A binder for the transcriptional regulator that senses organic peroxides faces a mixed chemical problem. The site considered here, mostly helical with short stretches of loop, sets arginines and aspartates among threonines, prolines, leucines and a tyrosine. A partner must cover the nonpolar patches without leaving the charged and polar groups between them unsatisfied. Every structure and binding effect described here came from computation rather than experiment.

The target sequence was: MTDELALDKQLCFALYAASRATTAVYRPLLDELGLTYPQYLVMLVLWERDGRGVREIGDELDLDTGTLSPLLKRMEGLGLLERRRQSDDERRVLIHLTDAGHDLHEPALAVPRRLAGCSGLPTEELLALRSTLKRLTLELRSGATPTDDSTTSSTYTGRNP

The starting design, an 80-residue minibinder, was: PEYNLNNSDDEVYDYIYDVFDELFAEAARERGMSDDEAEREFDWMLDDYYAQYYDGYYYYGSEEAFRAFVEALIRDYLAQ

Structure prediction before any mutation:
């Protein structure tokens, strides 16, 4: 009996299923906003503080710039944000919300409220779960690089060279 | 087919977009999706691809392999 391999004991599947269920709850509201889920995450970053560099946004979302750039290009085409170059440095590009992007903030408040209403879990439990998941992610990233010394660890954030 | 890693990000984006658009349009037609439904599902699927699978390298040994991957991804996505 190899119960360790039973599907209902697999953390990876629990995470996969919870992520899909969360997105399904959000989907009708995001459709009304005209956003996909990754676009919604970018909006969350910019609503908190506008005028971010692409790398800053990527760091917040755990996405490299190569992954993030296509998302931003699509969002710019939708009129939600624009890229602004600093006048003296074309390499320094900041992402700013348009008026349309700012206007989505108020109706977007319904999204996290829907999850809380559908989950059956108290707010404090949801926040504790979020904190646990953030710590798990951080630990798994630091352990993804083989260590030569058990007393030393480093954060590894690369996905593929 | 030869793939040049010196292509601009826009050229790579356009290629990937065109492959997804071509293969998704075929699948959407087979399922009888309305234009609005197809547009929403395409946007979600494409952004999900970039968020979960794209890592700066998009093909798996060949353009033929990449197209096969995209077909499988579309099928799996729409089966949900």
């Amino acid at each position: 009996m190899t119960d360790e391999l039973a599907l209902d004991k697999q953390l990876c599947f629990a995470l996969y299923a919870a992520s899909r269920a969360t997105t399904a709850v959000y989907r009708p509201l995001l459709d009304e906003l005209g956003l996909t889920y990754p676009q919604y995450l970018v909006m969350l970053v910019l609503w908190e503080r506008d005028g971010r560099g692409v790398r800053e946004i990527g760091d917040e979302l755990d996405l490299d710039t190569g992954t993030l750039s296509p998302l931003l290009k699509r969002m710019e085409g939708l009129g939600l944000l624009e890229r602004r170059r600093q006048s003296d440095d074309e390499r320094r590009v900041l992402i700013h919300l348009t008026d349309a992007g700012h206007d989505l903030h108020e109706p977007a408040l319904a999204v996290p409220r829907r999850l809380a209403g559908c989950s059956g879990l108290p707010t404090e439990e949801l926040l504790a779960l979020r904190s646990t998941l953030k710590r798990l992610t951080l630990e798994l990233r630091s352990g993804a690089t083989p260590t030569d010394d058990s007393t030393t660890s480093s954060t590894y954030t690369g996905r593929n060279p | 087919p030869e793939y040049n890693l010196n292509n601009s990000d826009d050229e790579v984006y356009d290629y990937i977009y065109d492959v997804f658009d071509e293969l998704f349009a075929e699948a959407a037609r087979e399922r009888g999706m309305s234009d609005d439904e197809a547009e929403r599902e395409f946007d979600w699927m494409l952004d999900d691809y970039y968020a979960q699978y794209y890592d700066g390298y998009y093909y798996y040994g060949s353009e033929e392999a990449f197209r096969a991957f995209v077909e499988a991804l579309i099928r799996d996505y729409l089966a949900q």

This design, which could not be placed on the target with confidence, was the first template, meaning the best design so far and the parent of each new variant.

The variant with D10Y, E41D and Y54R was predicted to impair binding. It put an aromatic ring on the binder's first helix, and on the second it shortened an acid and added a positive charge. Neither template nor variant had a reliable pose, so contacts could not explain the difference.

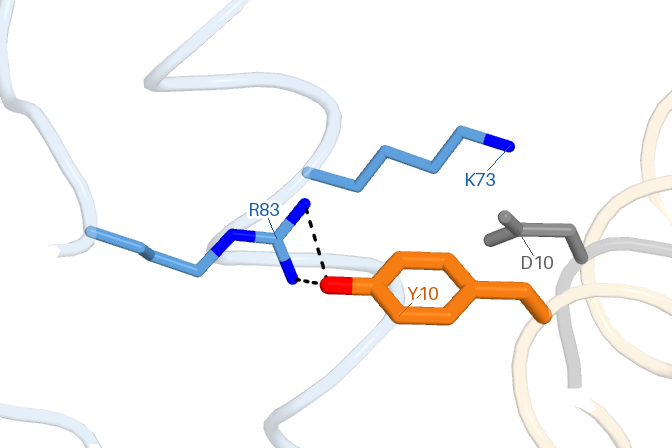
D10Y is shown with target Lys73 and Arg83, with the old side chain in gray, the new one in orange and target residues in blue. Each close-up shows one of several predicted models, with close polar atoms joined by dashes; the text goes by what most predictions agree on, which may be fewer bonds.

Combining D10S, Y13F and Y50D was also predicted to impair binding. The first helix lost a charge and a phenolic hydroxyl, while the second traded a ring for a carboxylate. The placement remained uncertain, and no single substitution could be blamed.

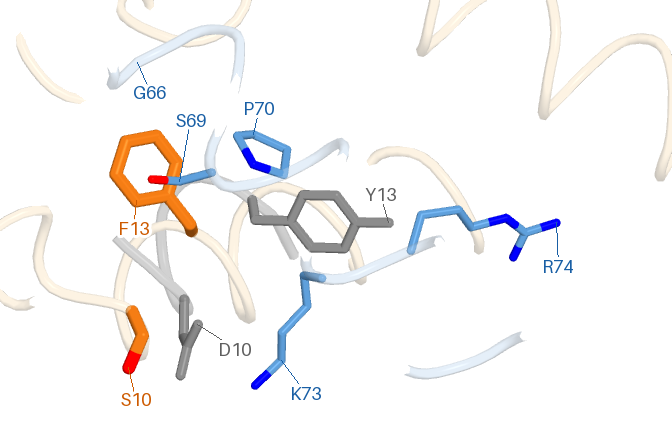
Y13F and D10S are shown with target Gly66, Ser69, Pro70, Lys73 and Arg74.

Pairing D10Y with D43E gave weaker predicted binding. The tyrosine on the first helix now came with a slightly longer acid on the second, but again no dependable interface emerged to interpret.

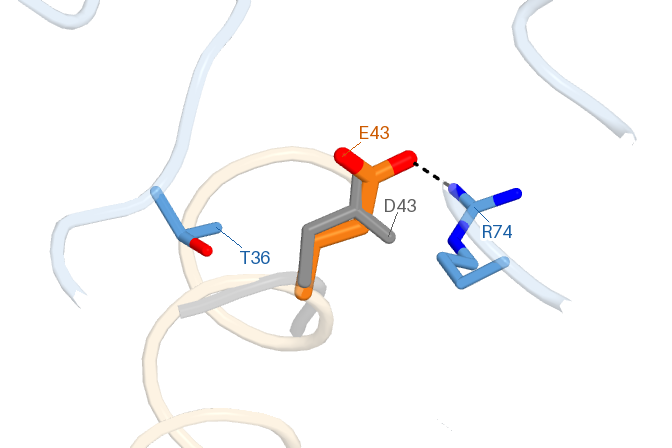
D43E is shown with target Thr36 and Arg74.

E41Y and W44I together were predicted to impair binding. Along the second helix, an acid became aromatic and a broad indole became a smaller, branched side chain. With no settled pose before or after, the cause stayed open.

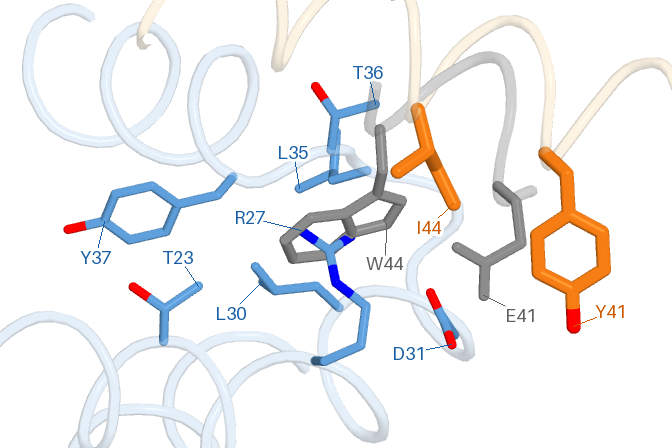
W44I and E41Y are shown with target residues including Arg27, Leu30, Asp31, Thr36 and Tyr37.

The variant carrying Y13F, E39R and Y54R was predicted to improve binding and became the template. It also adopted a confident pose. Binder Phe13, on the first helix, rested against target Pro70 and Arg74. On the second helix, Arg54 formed a salt bridge with the target's loop residue Asp64 and lay against Gly66, while Arg39 made no lasting contact. A nonpolar ring suits proline, and arginine complements aspartate. Yet Y13F and Y54R had each appeared in a poorer variant, so the gain could be assigned only to the combination.

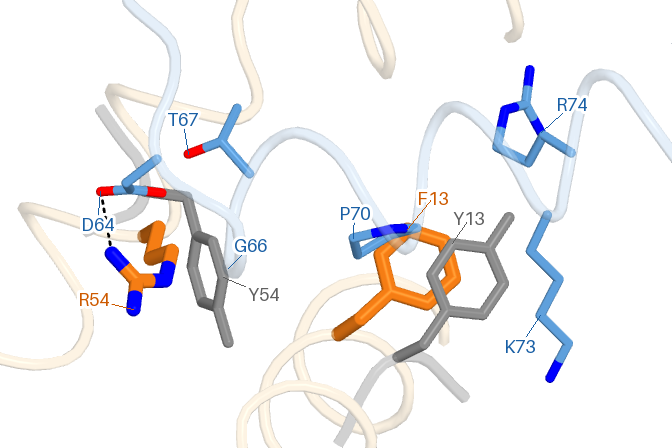
Y54R and Y13F are shown with target Asp64, Gly66, Thr67, Pro70, Lys73 and Arg74.

On its own, Y77E was predicted to impair binding. Binder Tyr77, on the third helix, had only grazed target Arg27. Glutamate might seem a natural partner for arginine, but the pose became uncertain. So slight a contact hardly explained this, and the ring may have helped support the binder's own fold.

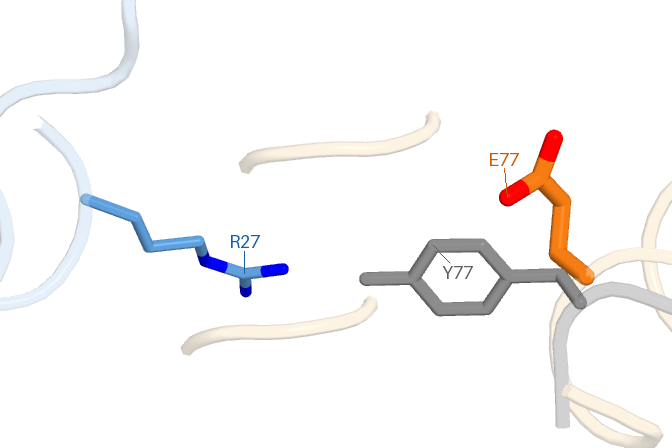
Y77E is shown with target Arg27.

Predicted binding worsened with R40M and Y50A, both on the second helix. Binder Arg40 had formed a salt bridge with target Asp31, although it also sat near the like charge of Arg27. Binder Tyr50 had covered target Thr67 and Pro70. Methionine cannot form that ion pair and alanine offers little surface, so either change might have caused the accompanying loss of a reliable pose.

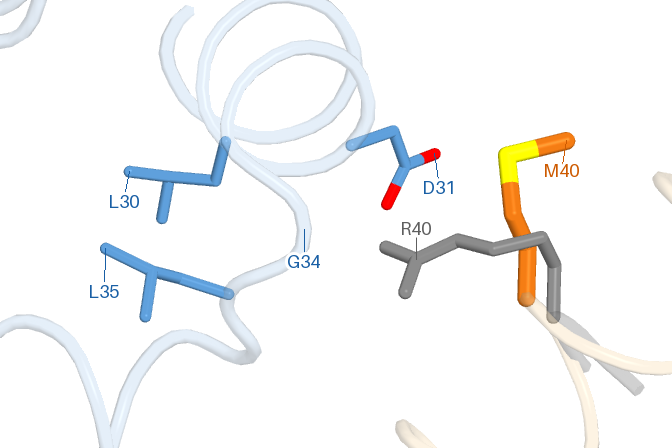
R40M is shown with target Leu30, Asp31, Gly34 and Leu35.

Y17L, R40H and E41H were together predicted to impair binding severely. Binder Tyr17 had merely brushed target Arg74, but Arg40 and Glu41 had formed salt bridges with target Asp31 and Arg27, respectively. Histidine is usually neutral and would replace neither charge well, which may explain why the variant had no clear placement.

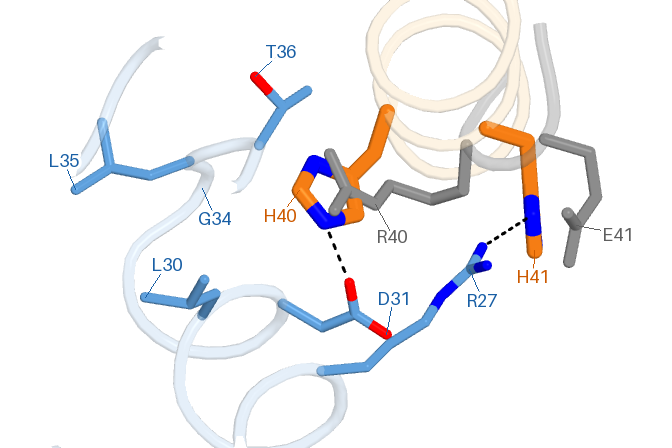
R40H and E41H are shown with target residues including Arg27, Leu30 and Asp31.

The single substitution F13M was predicted to impair binding sharply. The phenyl ring had lain against target Pro70 and Arg74, and with methionine the complex could no longer be modelled confidently. Both side chains are nonpolar, which suggested that the flat, rigid shape of the ring mattered as well.

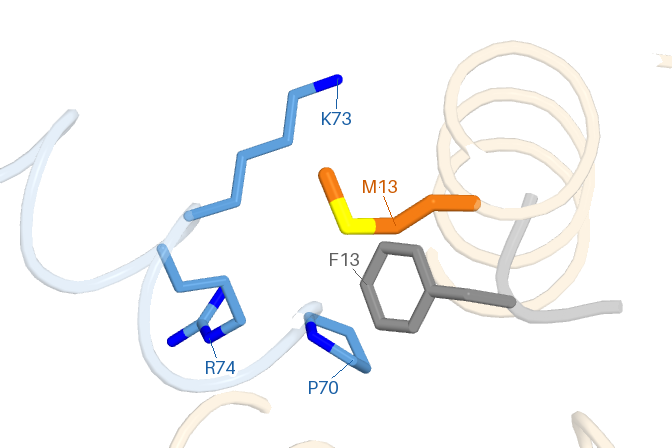
F13M is shown with target Pro70, Lys73 and Arg74.

D48M alone was predicted to improve binding, and it was carried forward. Binder Asp48, on the second helix, had scarcely reached target Tyr37 and Pro38, whereas methionine packed against both. A flexible, nonpolar chain probably suited these rings better than a short carboxylate, which is costly to withdraw from water.

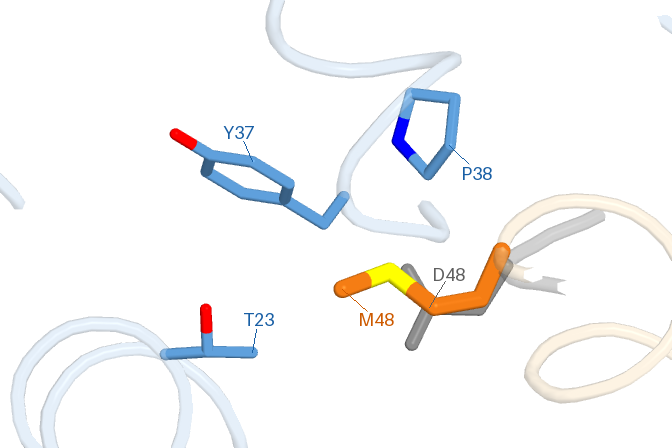
D48M is shown with target Thr23, Tyr37 and Pro38.

A large loss of predicted binding followed D9E, D47N and Y50R. Binder Asp9 had rested on target Gly66, and Tyr50 on Thr67 and Pro70. Binder Asp47 had hydrogen-bonded to target Thr36 and Gln39, packed against Thr36, Pro38 and Leu71, and formed a salt bridge with Arg74. Asparagine keeps that shape but lacks the charge, a plausible reason for the now uncertain pose, though the other substitutions could have contributed.

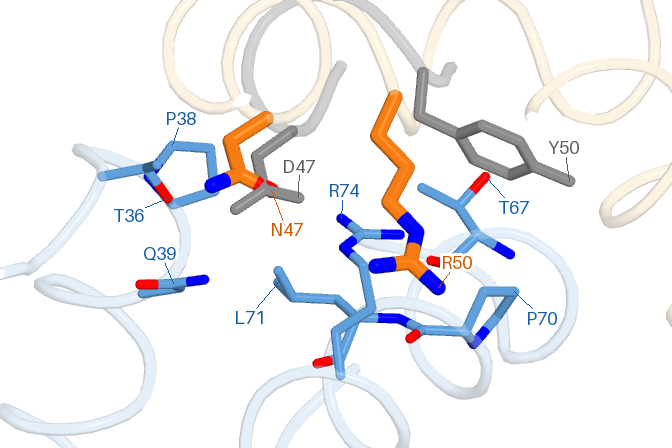
D47N and Y50R, with the variant laid onto the earlier design's pose, are shown with target residues including Thr36, Gln39, Thr67, Pro70 and Arg74.

D9S with R40Y was predicted to impair binding greatly. Binder Ser9 lost the contact that aspartate had made with target Gly66. In this template, Arg40 had simply sat near the like charge of target Arg27, whereas Tyr40 packed against Arg27 and Asp31 and hydrogen-bonded to the Arg27 backbone. Binder Arg54 also gained hydrogen bonds to target Thr67 and the Gly66 backbone. These mostly attractive changes did not account for the outcome.

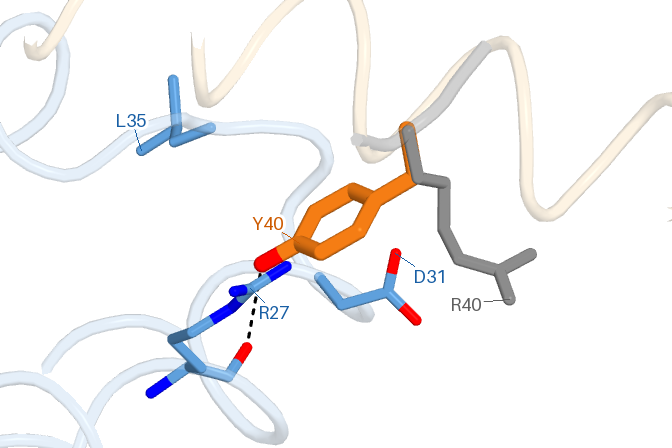
R40Y is shown with target Arg27, Asp31 and Leu35.

A51G and D55A were predicted to improve binding and passed into the template. Both shrank side chains on the second helix. Binder position 51 still only skimmed target Thr67, position 55 still had no persistent partner, and Phe13 lost its packing against target Arg74. The contacts offered no clear reason for the gain.

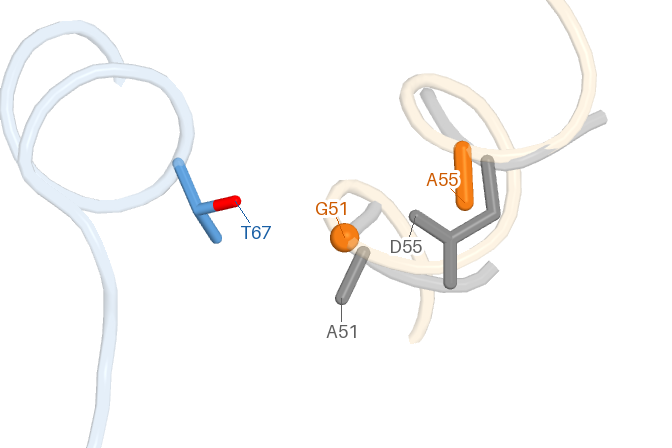
A51G and D55A are shown with target Thr67.

With R40Y and Y50G, predicted binding fell steeply and the pose became unreliable. Binder Arg40 had by then been only lightly touching target Arg27 and Asp31, while Tyr50 still covered Thr67 and Pro70. Glycine removes that cover and tends to destabilize helices. However, R40Y had already appeared in another much poorer variant, so either substitution could have been responsible.

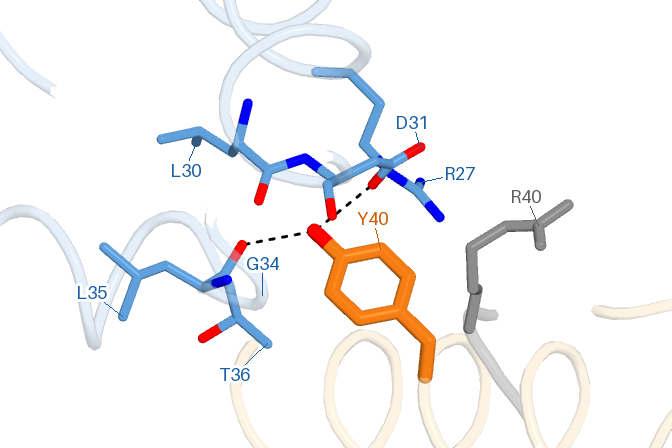
R40Y is shown with target residues including Arg27, Leu30, Asp31 and Thr36.

The combination of Y53M and Y77W was predicted to improve binding, making it the next template. Binder position 53, on the second helix, had no steady target contact with either residue. Tyr77 had been hydrogen-bonding to target Arg27, which Trp77 only brushed. Elsewhere, binder Trp44 gained a hydrogen bond to target Asp31 and stopped packing against Thr23. The benefit may therefore have been indirect, and neither substitution could be credited alone.

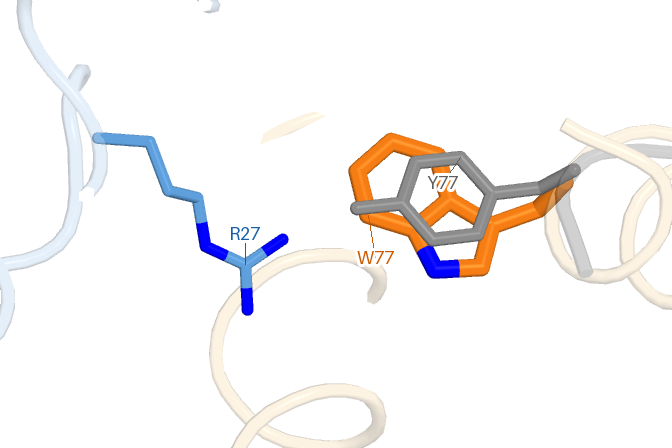
Y77W is shown with target Arg27.

D47Y, G51H and R54T were predicted to impair binding heavily. They removed the binder carboxylate that had engaged target Thr36, Gln39 and Arg74, added bulk beside target Thr67, and took away the arginine paired with target Asp64. Lost charge pairing and crowding were both plausible reasons why no convincing pose remained.

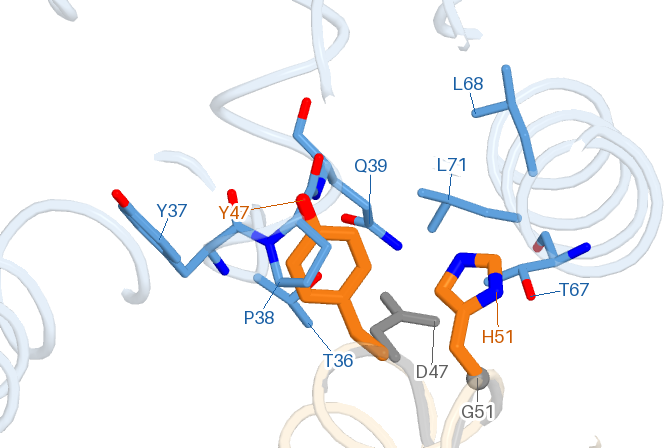
D47Y and G51H, with the variant laid onto the earlier design's pose, are shown with target residues including Thr36, Pro38, Gln39, Thr67 and Leu71.

D21S and M33L left predicted binding essentially unchanged, and the template was kept. Binder position 21, on the first helix, and position 33, in a loop, had no lasting contact with the target before or after, consistent with the neutral outcome.

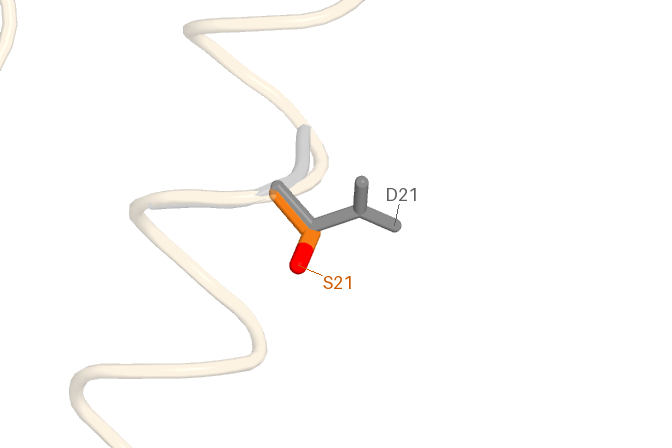
D21S is shown, with no target residue close enough to be drawn.

The best design overall carried Y13F, E39R, D48M, A51G, Y53M, Y54R, D55A and Y77W. Its modelled interface was confident, and its predicted binding was far better than that of the starting design.

Its sequence was: PEYNLNNSDDEVFDYIYDVFDELFAEAARERGMSDDEARREFDWMLDMYYGQMRAGYYYYGSEEAFRAFVEALIRDWLAQ

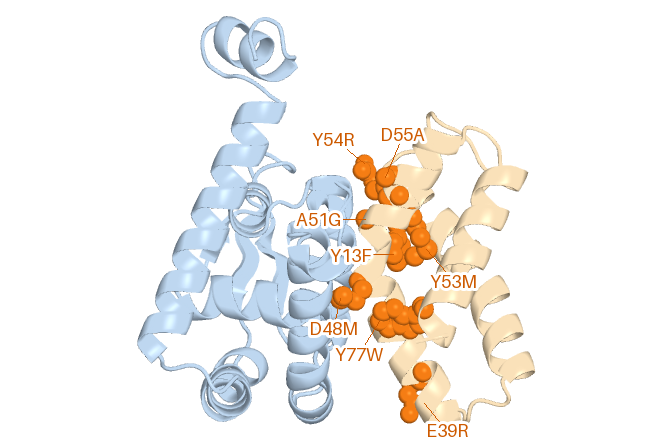
The final complex is shown with the target in pale blue, the binder in pale orange and the side chains that differ from the start as orange spheres.

For this target, the predictions favored a binder whose second helix carried most of the interface. Its charges met opposite charges on the target: binder Glu41 with Arg27, Arg54 with Asp64, and Asp47 with Arg74, the same aspartate also hydrogen-bonding to Thr36 and Gln39. Between them, large side chains supplied the packing. Binder Trp44 lay on target Arg27, Leu30, Thr36 and Tyr37 and hydrogen-bonded to Asp31, while Leu46 met Arg74, Met48 covered Tyr37 and Pro38, and Tyr50 covered Thr67 and Pro70. From the first helix, Phe13 added another ring against Pro70.

The clearest preferences, each isolated by a single substitution, were for methionine over aspartate at binder position 48, phenylalanine over methionine at 13, and tyrosine over glutamate at 77, where tryptophan was also accommodated. The predictions further argued against replacing Arg40, Glu41, Trp44, Asp47, Tyr50 or Arg54, although those residues were only ever replaced alongside others.